The target was a YheU family protein from Gammaproteobacteria, or possibly one domain of it. Its binding site combined helical surfaces with two strands and their connecting loop, mixing hydrophobic patches with charged side chains.

Target sequence: MEVPAANLAPETLRAIIESYIVREGTDYGEADYSLDNKVDQVKRQLERGEVLLMWDEVLESCNLITKAQWQRYLAESKAE

The binder was an antibody Fv, numbered here sequentially along each chain.

Starting design: VH: QITLKESGPTLVKPTQTLTLTCTFSGFSLSDLFAGVSWIRQPPGKALEWLASINWENNIYYNPSLKSRLTVTKDTSKNQVVLTMTNMDPVDTATYYCARDMHQIFAYWGQGTLVTVSS VL: DIQMTQSPSSLSTSVGDRVTITCRASQDVAFMLAWYQQKPGKAPKLLIYDASKLFSGVASRFSGSGSGTDFTFTISSLQPEDVATYFCQQELHSPTTFGQGTKLEIK

Folding the sequences together gives this model.
């Protein structure tokens, strides 16, 4: 279920974005570009709908997913 | 209510291939963010992650064991199967399957002890 | 592989006492650390994830803190049912790795 980013406190949204960036960075240590710059980039992607904020029922928290991943997920669900 | 259960042989001879099945309910591997991992625990020792399969159909293996491991799934049966070749007494452990969410293991099966002995 | 080192390896204390267990990662894992409880003959149970977030249904006497390489798990007031082995796990790097465990007993 998609969650509007405006529904989250700014510090909560930032924490979710940081988690996403760290997980996408793999074996971390590649963060010479500042974390602030990466957070701002993800915020812009959210504003443009390129990344979506989704509710995770297992952890009862929000996670990020790309629009492409979401569209692929919907297509695969409908193919059944 | 999410549940998982491991099934398969409990006694295996050295060099044989182990096949374990994880049967789960309360979720599907096609659910967003869903994943299943296999994790083992030798008696009295730390847990060791073996392999994962996720909702995007990506499969990951522990590099130290990758040549011996194969994971497959049957989404319609809610099953994930682990195959481990060339078993050795050091592989004696309790084998678990767990619901995997970004390498967080929120729900676990009861585990099955597999003993590798002549 | 990232090594997770717990301290102490075992601990014996009294009901009502505050319990502190530490976990050190050999590399930076940000805040990506989980804590599990395991009782003899049972599967691990997730207590804490992302260093400090309490998993659903877990008692509030359990808490976690830390980031980077140094993490702390706390039981604010030990209860008889808390006798178990406790493990940390880093959630960030592949392969994901676990601490060796801390066995908690009651005097």
């Amino acid at each position: 279920m998609e969650v509007p980013a405006a529904n989250l406190a700014p510090e909560t949204l930032r924490a979710i974005i940081e988690s996403y960036i760290v997980r996408e960075g793999t074996d971390y240590g590649e963060a010479d570009y500042s974390l602030d710059n990466k957070v701002d980039q993800v915020k812009r992607q959210l504003e443009r709908g390129e990344v979506l904020l989704m509710w995770d029922e297992v952890l009862e928290s929000c996670n990020l997913i790309t629009k492409a991943q979401w569209q692929r997920y919907l297509a695969e669900s409908k193919a059944e | 209510q999410i549940t998982l259960k491991e099934s398969g042989p409990t006694l295996v001879k050295p060099t044989q291939t182990l096949t374990l099945t994880c049967t789960f309910s309360g979720f599907s591997l096609s659910d967003l963010f869903a994943g299943v991992s296999w994790i083992r625990q030798p008696p009295g020792k730390a847990l060791e992650w073996l392999a994962s399969i996720n909702w995007e159909n990506n499969i990951y293996y522990n590099p130290s064991l990758k040549s011996r491991l194969t994971v497959t799934k049957d989404t319609s049966k809610n099953q994930v199967v682990l195959t481990m070749t060339n078993m050795d007494p050091v592989d004696t452990a309790t084998y678990y399957c767990a619901r995997d969410m970004h390498q967080i293991f929120a729900y676990w099966g009861q585990g099955t002890l597999v003993t590798v002995s002549s | 592989d990232i090594q997770m080192t717990q301290s102490p390896s075992s601990l014996s204390t009294s009901v009502g006492d505050r319990v502190t267990i530490t976990c050190r990662a050999s590399q930076d894992v940000a805040f990506m650390l989980a804590w599990y409880q395991q009782k003899p003959g049972k599967a691990p149970k997730l207590l804490i994830y992302d260093a400090s977030k309490l998993f659903s249904g877990v008692a509030s006497r359990f808490s976690g803190s830390g980031s980077g390489t140094d993490f702390t798990f706390t039981i604010s007031s030990l209860q008889p049912e808390d006798v178990a082995t406790y493990f940390c796990q880093q959630e960030l790097h592949s392969p994901t790795t676990f601490g060796q465990g801390t066995k908690l007993e009651i005097k």

All structures and binding outcomes were computed, and no measured affinities stand behind them.

## Mutant 1

Valine in place of heavy-chain Leu32, with alanine and tyrosine in place of light-chain Leu92 and His93, lowered the predicted affinity. Heavy-chain Leu32 had rested against target Met54, Ile65, Trp70 and Tyr73, and light-chain Leu92 against target Val22. The mutant could not be placed reliably, but shortening both leucines plausibly uncovered hydrophobic surface. The starting design was retained.

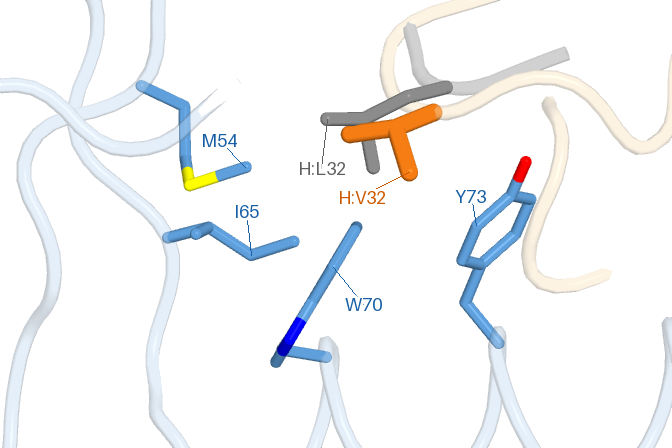
Valine (orange) in place of heavy-chain Leu32 (gray), with target Met54, Ile65, Trp70 and Tyr73 (blue). Throughout, dashed lines are the polar contacts of just the one model drawn; the text follows the consensus of the predictions, so the two can differ.

## Mutant 2

Valines in place of heavy-chain Ala106 and light-chain Ala30 were predicted to stabilize binding. The alanines had only grazed target Val58 and Val22, respectively, whereas the valines packed against them. Light-chain Phe31 also reached target Val22. The added nonpolar contact apparently outweighed a lost hydrogen bond from light-chain Tyr49 to the backbone of target Leu59. Both substitutions were kept.

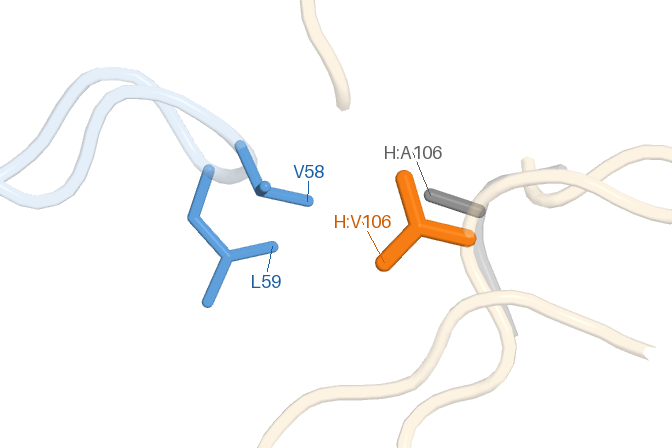
Valine in place of heavy-chain Ala106, with target Val58 and Leu59.

## Mutant 3

The mutant with tyrosine in place of heavy-chain Val106, and arginine and phenylalanine in place of light-chain Glu91 and Leu92, showed greatly reduced predicted binding. No dependable pose emerged. Light-chain Glu91 had formed a salt bridge with target Arg23, which another arginine might repel, and the aromatic rings may have crowded target Val58 and Val22. The mutant was discarded.

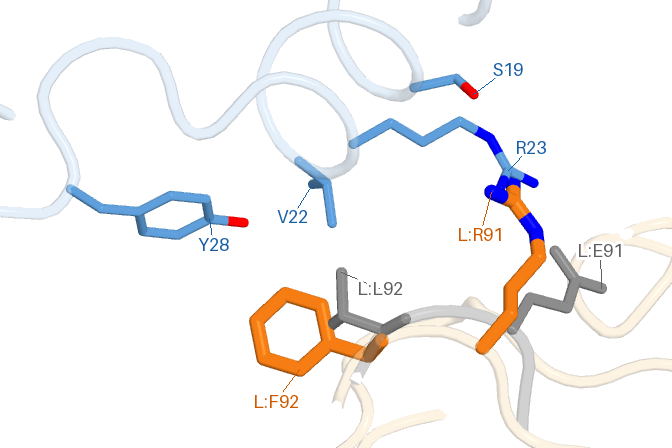
Arginine and phenylalanine in place of light-chain Glu91 and Leu92, overlaid on the earlier pose beside target Val22 and Arg23.

## Mutant 4

With glutamate and lysine in place of heavy-chain Asp31 and Glu56, modelled binding suffered severely. Heavy-chain Asp31 had only brushed target Tyr73, but heavy-chain Glu56 had made a hydrogen bond to target Gln69 and a salt bridge with target Arg72. Charge reversal there was the likelier cause, although the mutant's position was uncertain. Neither substitution was kept.

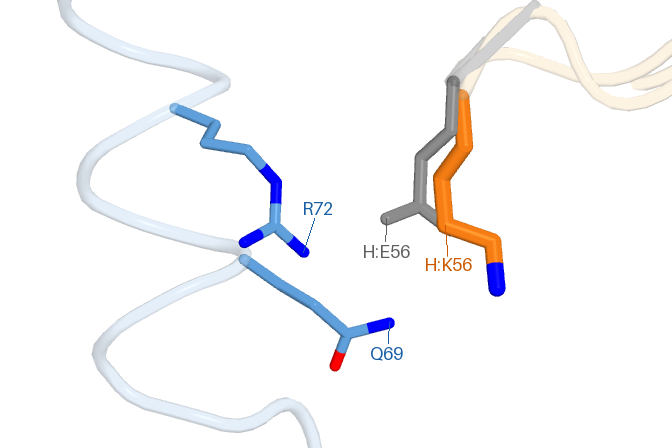
Lysine in place of heavy-chain Glu56, overlaid on the earlier pose beside target Gln69 and Arg72.

## Mutant 5

The mutant with threonine and phenylalanine in place of heavy-chain Met101 and His102 was expected to bind more tightly than the best design so far. Threonine preserved methionine's contact with target Leu59 and added a hydrogen bond to target Asp56, a natural partner for a hydroxyl. Phenylalanine lacked histidine's backbone hydrogen bond to target Arg23, but still lay against that residue and also reached target Asn63. Elsewhere, light-chain Asp50 gained a hydrogen bond to target Ser19, and heavy-chain Leu32 left target Trp70. Both substitutions went forward, their separate contributions unknown.

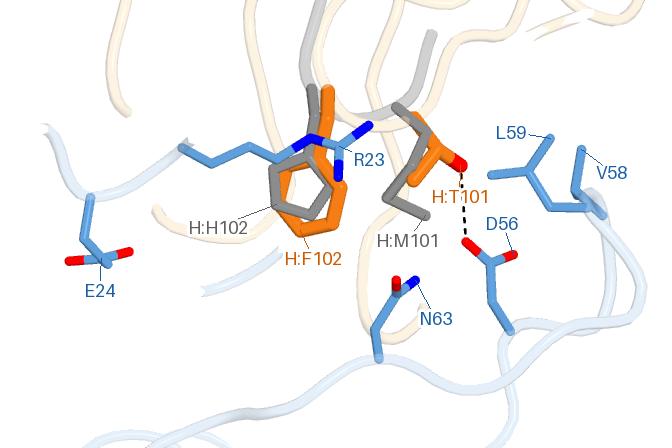
Threonine and phenylalanine in place of heavy-chain Met101 and His102, with target Arg23, Asp56, Leu59 and Asn63.

## Mutant 6

Aspartates in place of heavy-chain Asn54 and Asn58 left the predicted affinity about the same. Neither position touched the target consistently before or after, which probably explained why the added charges mattered little. They were not adopted.

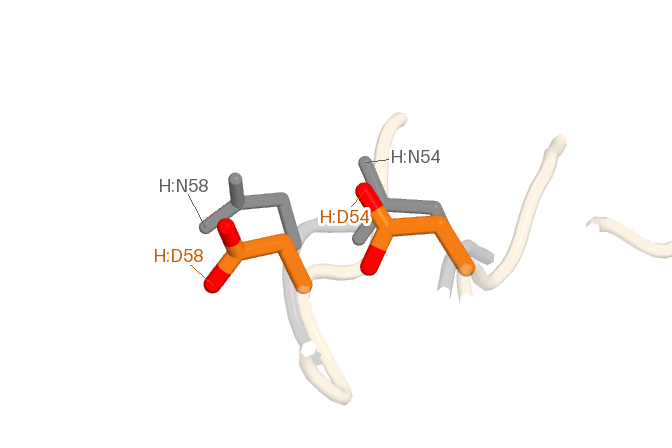
Aspartates in place of heavy-chain Asn54 and Asn58, with no target residue near enough to draw.

## Mutant 7

Threonine, serine and methionine in place of heavy-chain Asp31, Tyr60 and Gln103 were computed to stabilize binding. Threonine kept aspartate's light touch on target Tyr73 and also brushed target Glu57, while the other two positions remained without steady contact. The backbone of heavy-chain Ser30 gained a hydrogen bond to target Tyr73, and heavy-chain Thr101 settled against target Asp56. Removing a negative charge near the target's glutamate may have eased the approach. All three substitutions were kept.

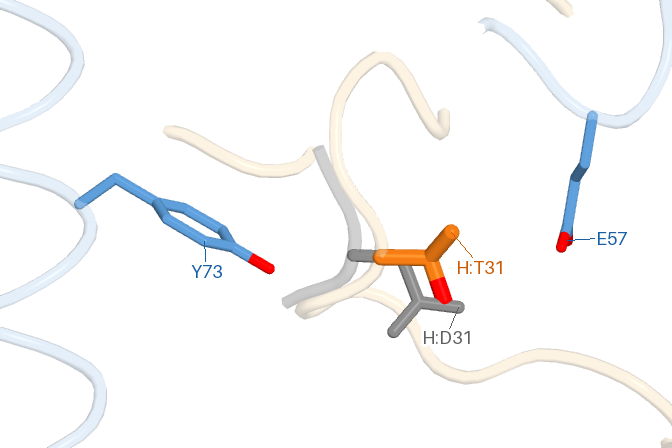
Threonine in place of heavy-chain Asp31, with target Glu57 and Tyr73.

## Mutant 8

The mutant with valine in place of heavy-chain Phe33 and tyrosine in place of light-chain Leu92 showed much weaker predicted binding. The phenylalanine had spanned Met54, Asp56 and Asn63 on the target's strands, a surface probably too broad for valine, and tyrosine added bulk near target Val22. Without a trustworthy model of the complex, both explanations remained tentative. Neither substitution was retained.

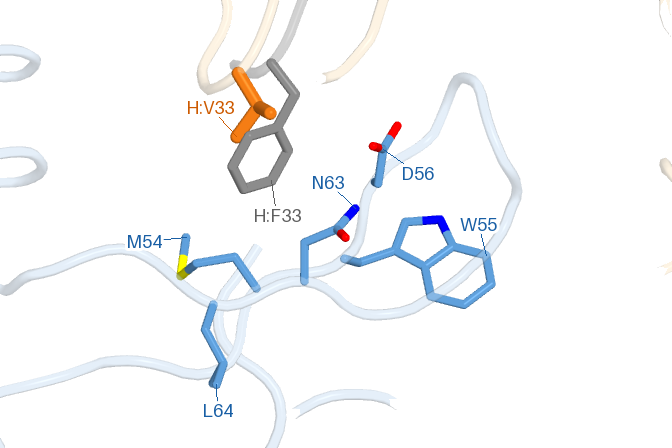
Valine in place of heavy-chain Phe33, with target Met54, Asp56 and Asn63.

## Mutant 9

With isoleucine and alanine in place of heavy-chain Leu32 and Val106, predicted binding suffered. Isoleucine maintained contact with target Met54 and Tyr73 and added Trp70, but alanine scarcely reached target Val58, making it the more likely liability. Hydrogen bonds to target Asp56 and Ser19 also disappeared. The mutant was set aside.

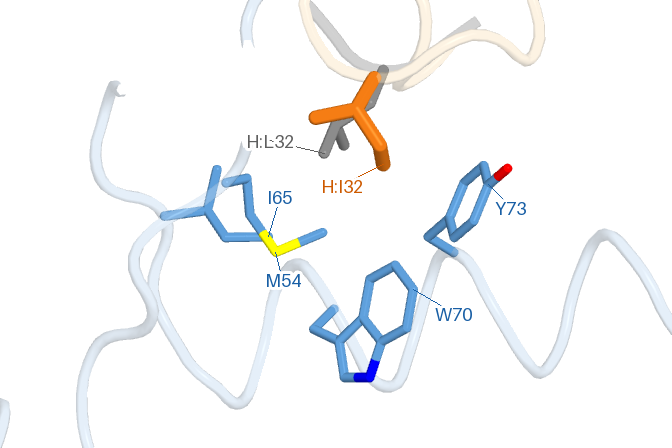
Isoleucine in place of heavy-chain Leu32, with target Met54, Ile65, Trp70 and Tyr73.

## Mutant 10

The mutant with aspartate and alanine in place of heavy-chain Thr31 and Val106 was expected to bind less tightly than the best design so far. Packing against target Val58 again dwindled, heavy-chain Ser30 lost its hydrogen bond to target Tyr73, and heavy-chain Thr101 released target Asp56. Light-chain gains, including a salt bridge from Asp50 to target Arg23, evidently did not compensate. Both reversions were dropped.

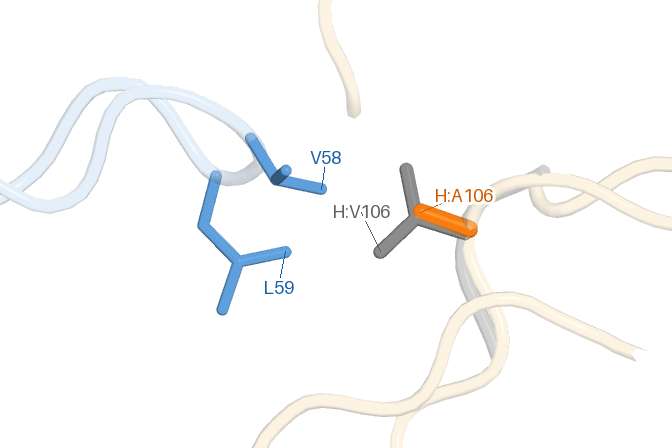
Alanine in place of heavy-chain Val106, with target Val58 and Leu59.

## Mutant 11

Histidine and tyrosine in place of heavy-chain Phe33 and Glu56, with tryptophan in place of light-chain Met32, sharply lowered the predicted affinity. These put a more polar ring at the position facing the target's strands, removed the charged partner of target Arg72, and enlarged a flexible side chain that had met target Val22 and Arg23. Any of them could have contributed, and the binding geometry was unresolved. None was kept.

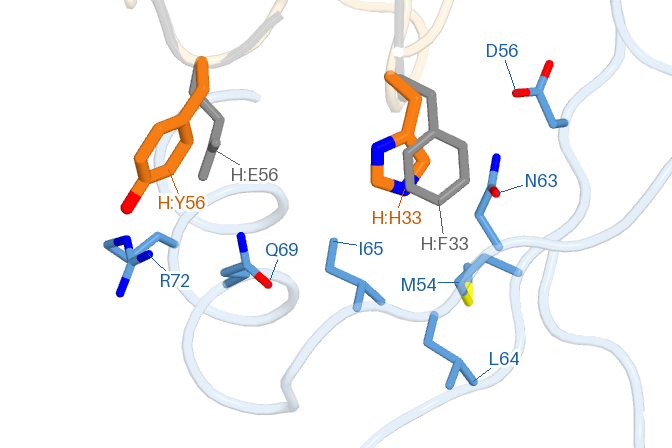
Histidine and tyrosine in place of heavy-chain Phe33 and Glu56, overlaid on the earlier pose beside target Met54, Asp56, Asn63 and Arg72.

## Mutant 12

Lysine in place of heavy-chain Arg99 and serine in place of light-chain Phe31 were predicted to destabilize binding strongly. Lysine still touched target Val58 but, despite its charge, did not reproduce arginine's salt bridge with target Glu57. The small serine lost all of phenylalanine's contacts with Glu18, Ser19 and Val22 on the target's helix. The pair was discarded.

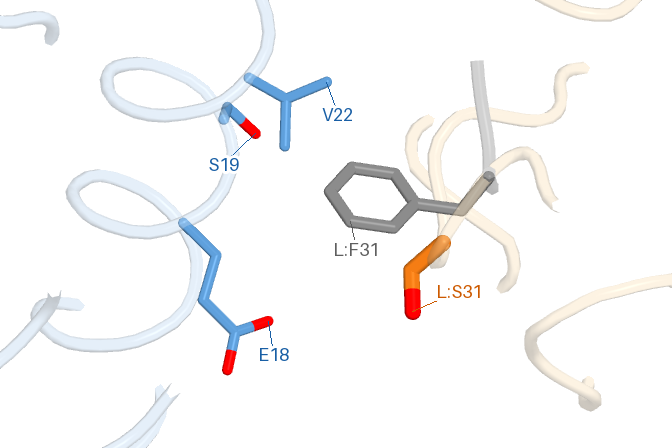
Serine in place of light-chain Phe31, with target Glu18, Ser19 and Val22.

## Mutant 13

The mutant with threonine and glutamate in place of heavy-chain Ser30 and Phe102, and phenylalanine in place of light-chain Tyr49, showed reduced predicted binding. The two conservative substitutions preserved their contacts. The glutamate lost touch with target Asn63 but formed a salt bridge with target Arg23, as did light-chain Asp50 and Glu91. Gathering three acids around one arginine may have cost more in desolvation and repulsion than it returned. Nothing went forward.

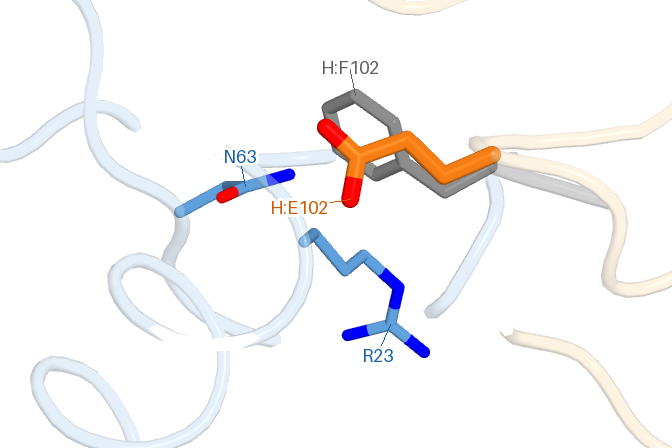
Glutamate in place of heavy-chain Phe102, with target Arg23 and Asn63.

## Mutant 14

With leucine in place of heavy-chain Val106 and tyrosine in place of light-chain Leu92, computed binding suffered greatly. Leucine reached target Leu59 as well as Val58, and tyrosine still met target Val22. However, heavy-chain Ile104 lost target Leu59, and heavy-chain Thr101 lost target Asp56, suggesting that the extra bulk displaced neighboring contacts. Neither substitution was adopted.

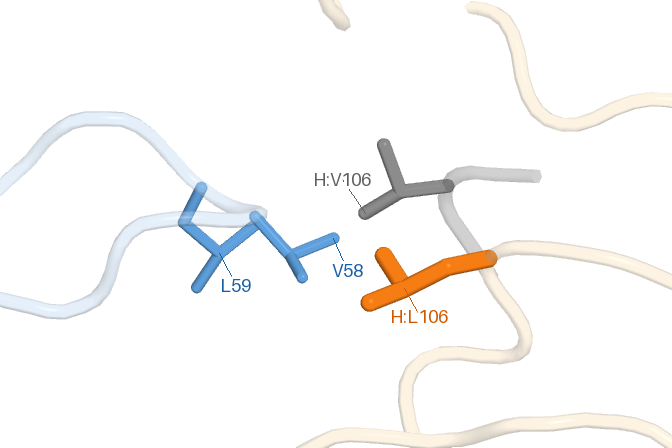
Leucine in place of heavy-chain Val106, with target Val58 and Leu59.

## Mutant 15

The mutant with aspartate in place of heavy-chain Asn54, and methionine and tyrosine in place of light-chain Phe31 and Glu91, was expected to bind more tightly than the best design so far. Methionine held target Glu18 and Val22 but not Ser19; the other two positions had no steady contact before or after. Heavy-chain Thr31 and Phe33 gained packing against target Glu57 and Leu64, respectively. Light-chain Met32 exchanged target Arg23 for Ser19, and light-chain Leu92 left target Val22. These mixed shifts did not clearly explain the gain. All three substitutions were kept.

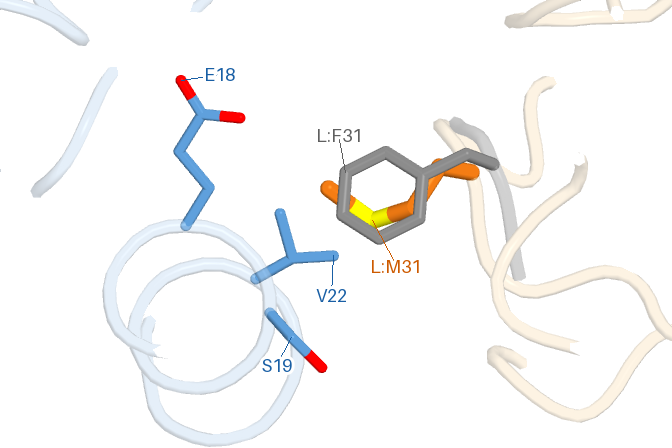
Methionine in place of light-chain Phe31, with target Glu18, Ser19 and Val22.

## Mutant 16

Aspartate and isoleucine in place of heavy-chain Asn58 and Arg99, with tyrosine in place of light-chain His93, severely compromised the predicted affinity. No convincing pose was found. Only the arginine had touched the target steadily, at Val58, so its replacement by a shorter, uncharged side chain was the leading suspect. The mutant was dropped.

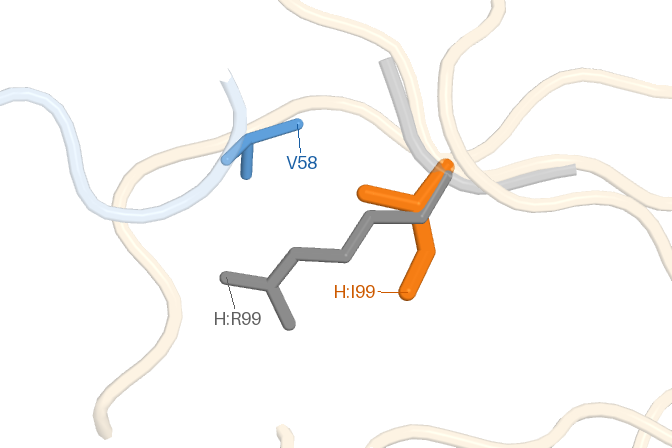
Isoleucine in place of heavy-chain Arg99, overlaid on the earlier pose beside target Val58.

## Mutant 17

Glutamate in place of heavy-chain Phe102 and serine in place of light-chain Asp50 were predicted to destabilize binding. Glutamate stayed against target Arg23, adding a salt bridge with it and a hydrogen bond to target Asn63, while serine lost aspartate's hydrogen bond to target Ser19. As in mutant 13, new polar contacts may not have repaid the loss of the aromatic ring, although the glutamate was never tested alone. Neither substitution was kept.

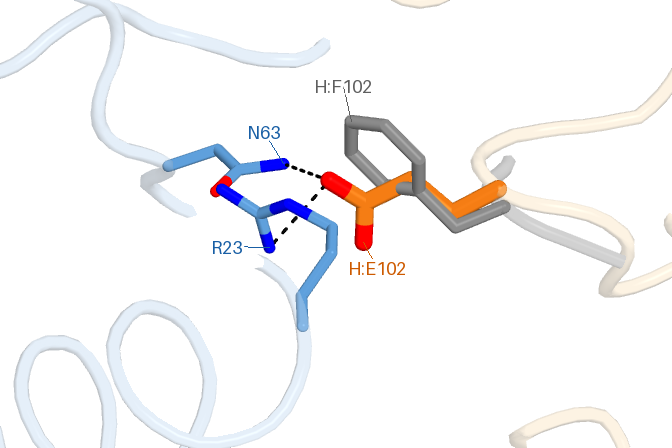
Glutamate in place of heavy-chain Phe102, with target Arg23 and Asn63.

## The resulting design

Mutant 15, which inherited the substitutions of mutants 2, 5 and 7, was the best overall. It was predicted to bind far better than the starting design, with moderate confidence in the modelled interface.

Final design: VH: QITLKESGPTLVKPTQTLTLTCTFSGFSLSTLFAGVSWIRQPPGKALEWLASIDWENNISYNPSLKSRLTVTKDTSKNQVVLTMTNMDPVDTATYYCARDTFMIFVYWGQGTLVTVSS VL: DIQMTQSPSSLSTSVGDRVTITCRASQDVVMMLAWYQQKPGKAPKLLIYDASKLFSGVASRFSGSGSGTDFTFTISSLQPEDVATYFCQQYLHSPTTFGQGTKLEIK

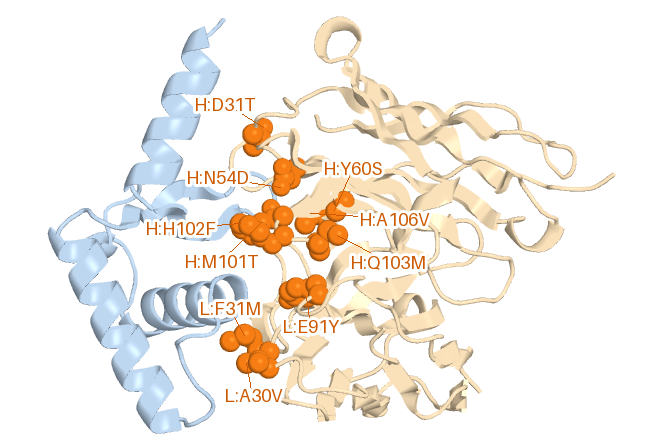
The final complex, with the target pale blue, the binder pale orange and side chains that differ from the start as orange spheres.

Because substitutions always came in groups, the preferences of single positions were inferred. On the heavy chain, the predictions favored leucine at 32 and phenylalanine at 33 over the hydrophobic surface around target Met54 and Ile65, and valine at 106 against target Val58, where designs with smaller or larger side chains fared worse. They also favored threonine at 31 beside target Glu57, glutamate at 56 opposite target Arg72, arginine at 99 by the target's loop, threonine at 101 for target Asp56, and an aromatic ring at 102 against target Arg23. On the light chain, they favored nonpolar side chains at 30 to 32 around target Val22 and aspartate at 50 for target Ser19, while aromatic rings at 49 and 55 remained against target Leu59.

The predictions argued against positive charges facing the target's arginines, shrinking the main hydrophobic contacts, aromatic bulk at light-chain 92, and trading the ring at heavy-chain 102 for a salt bridge.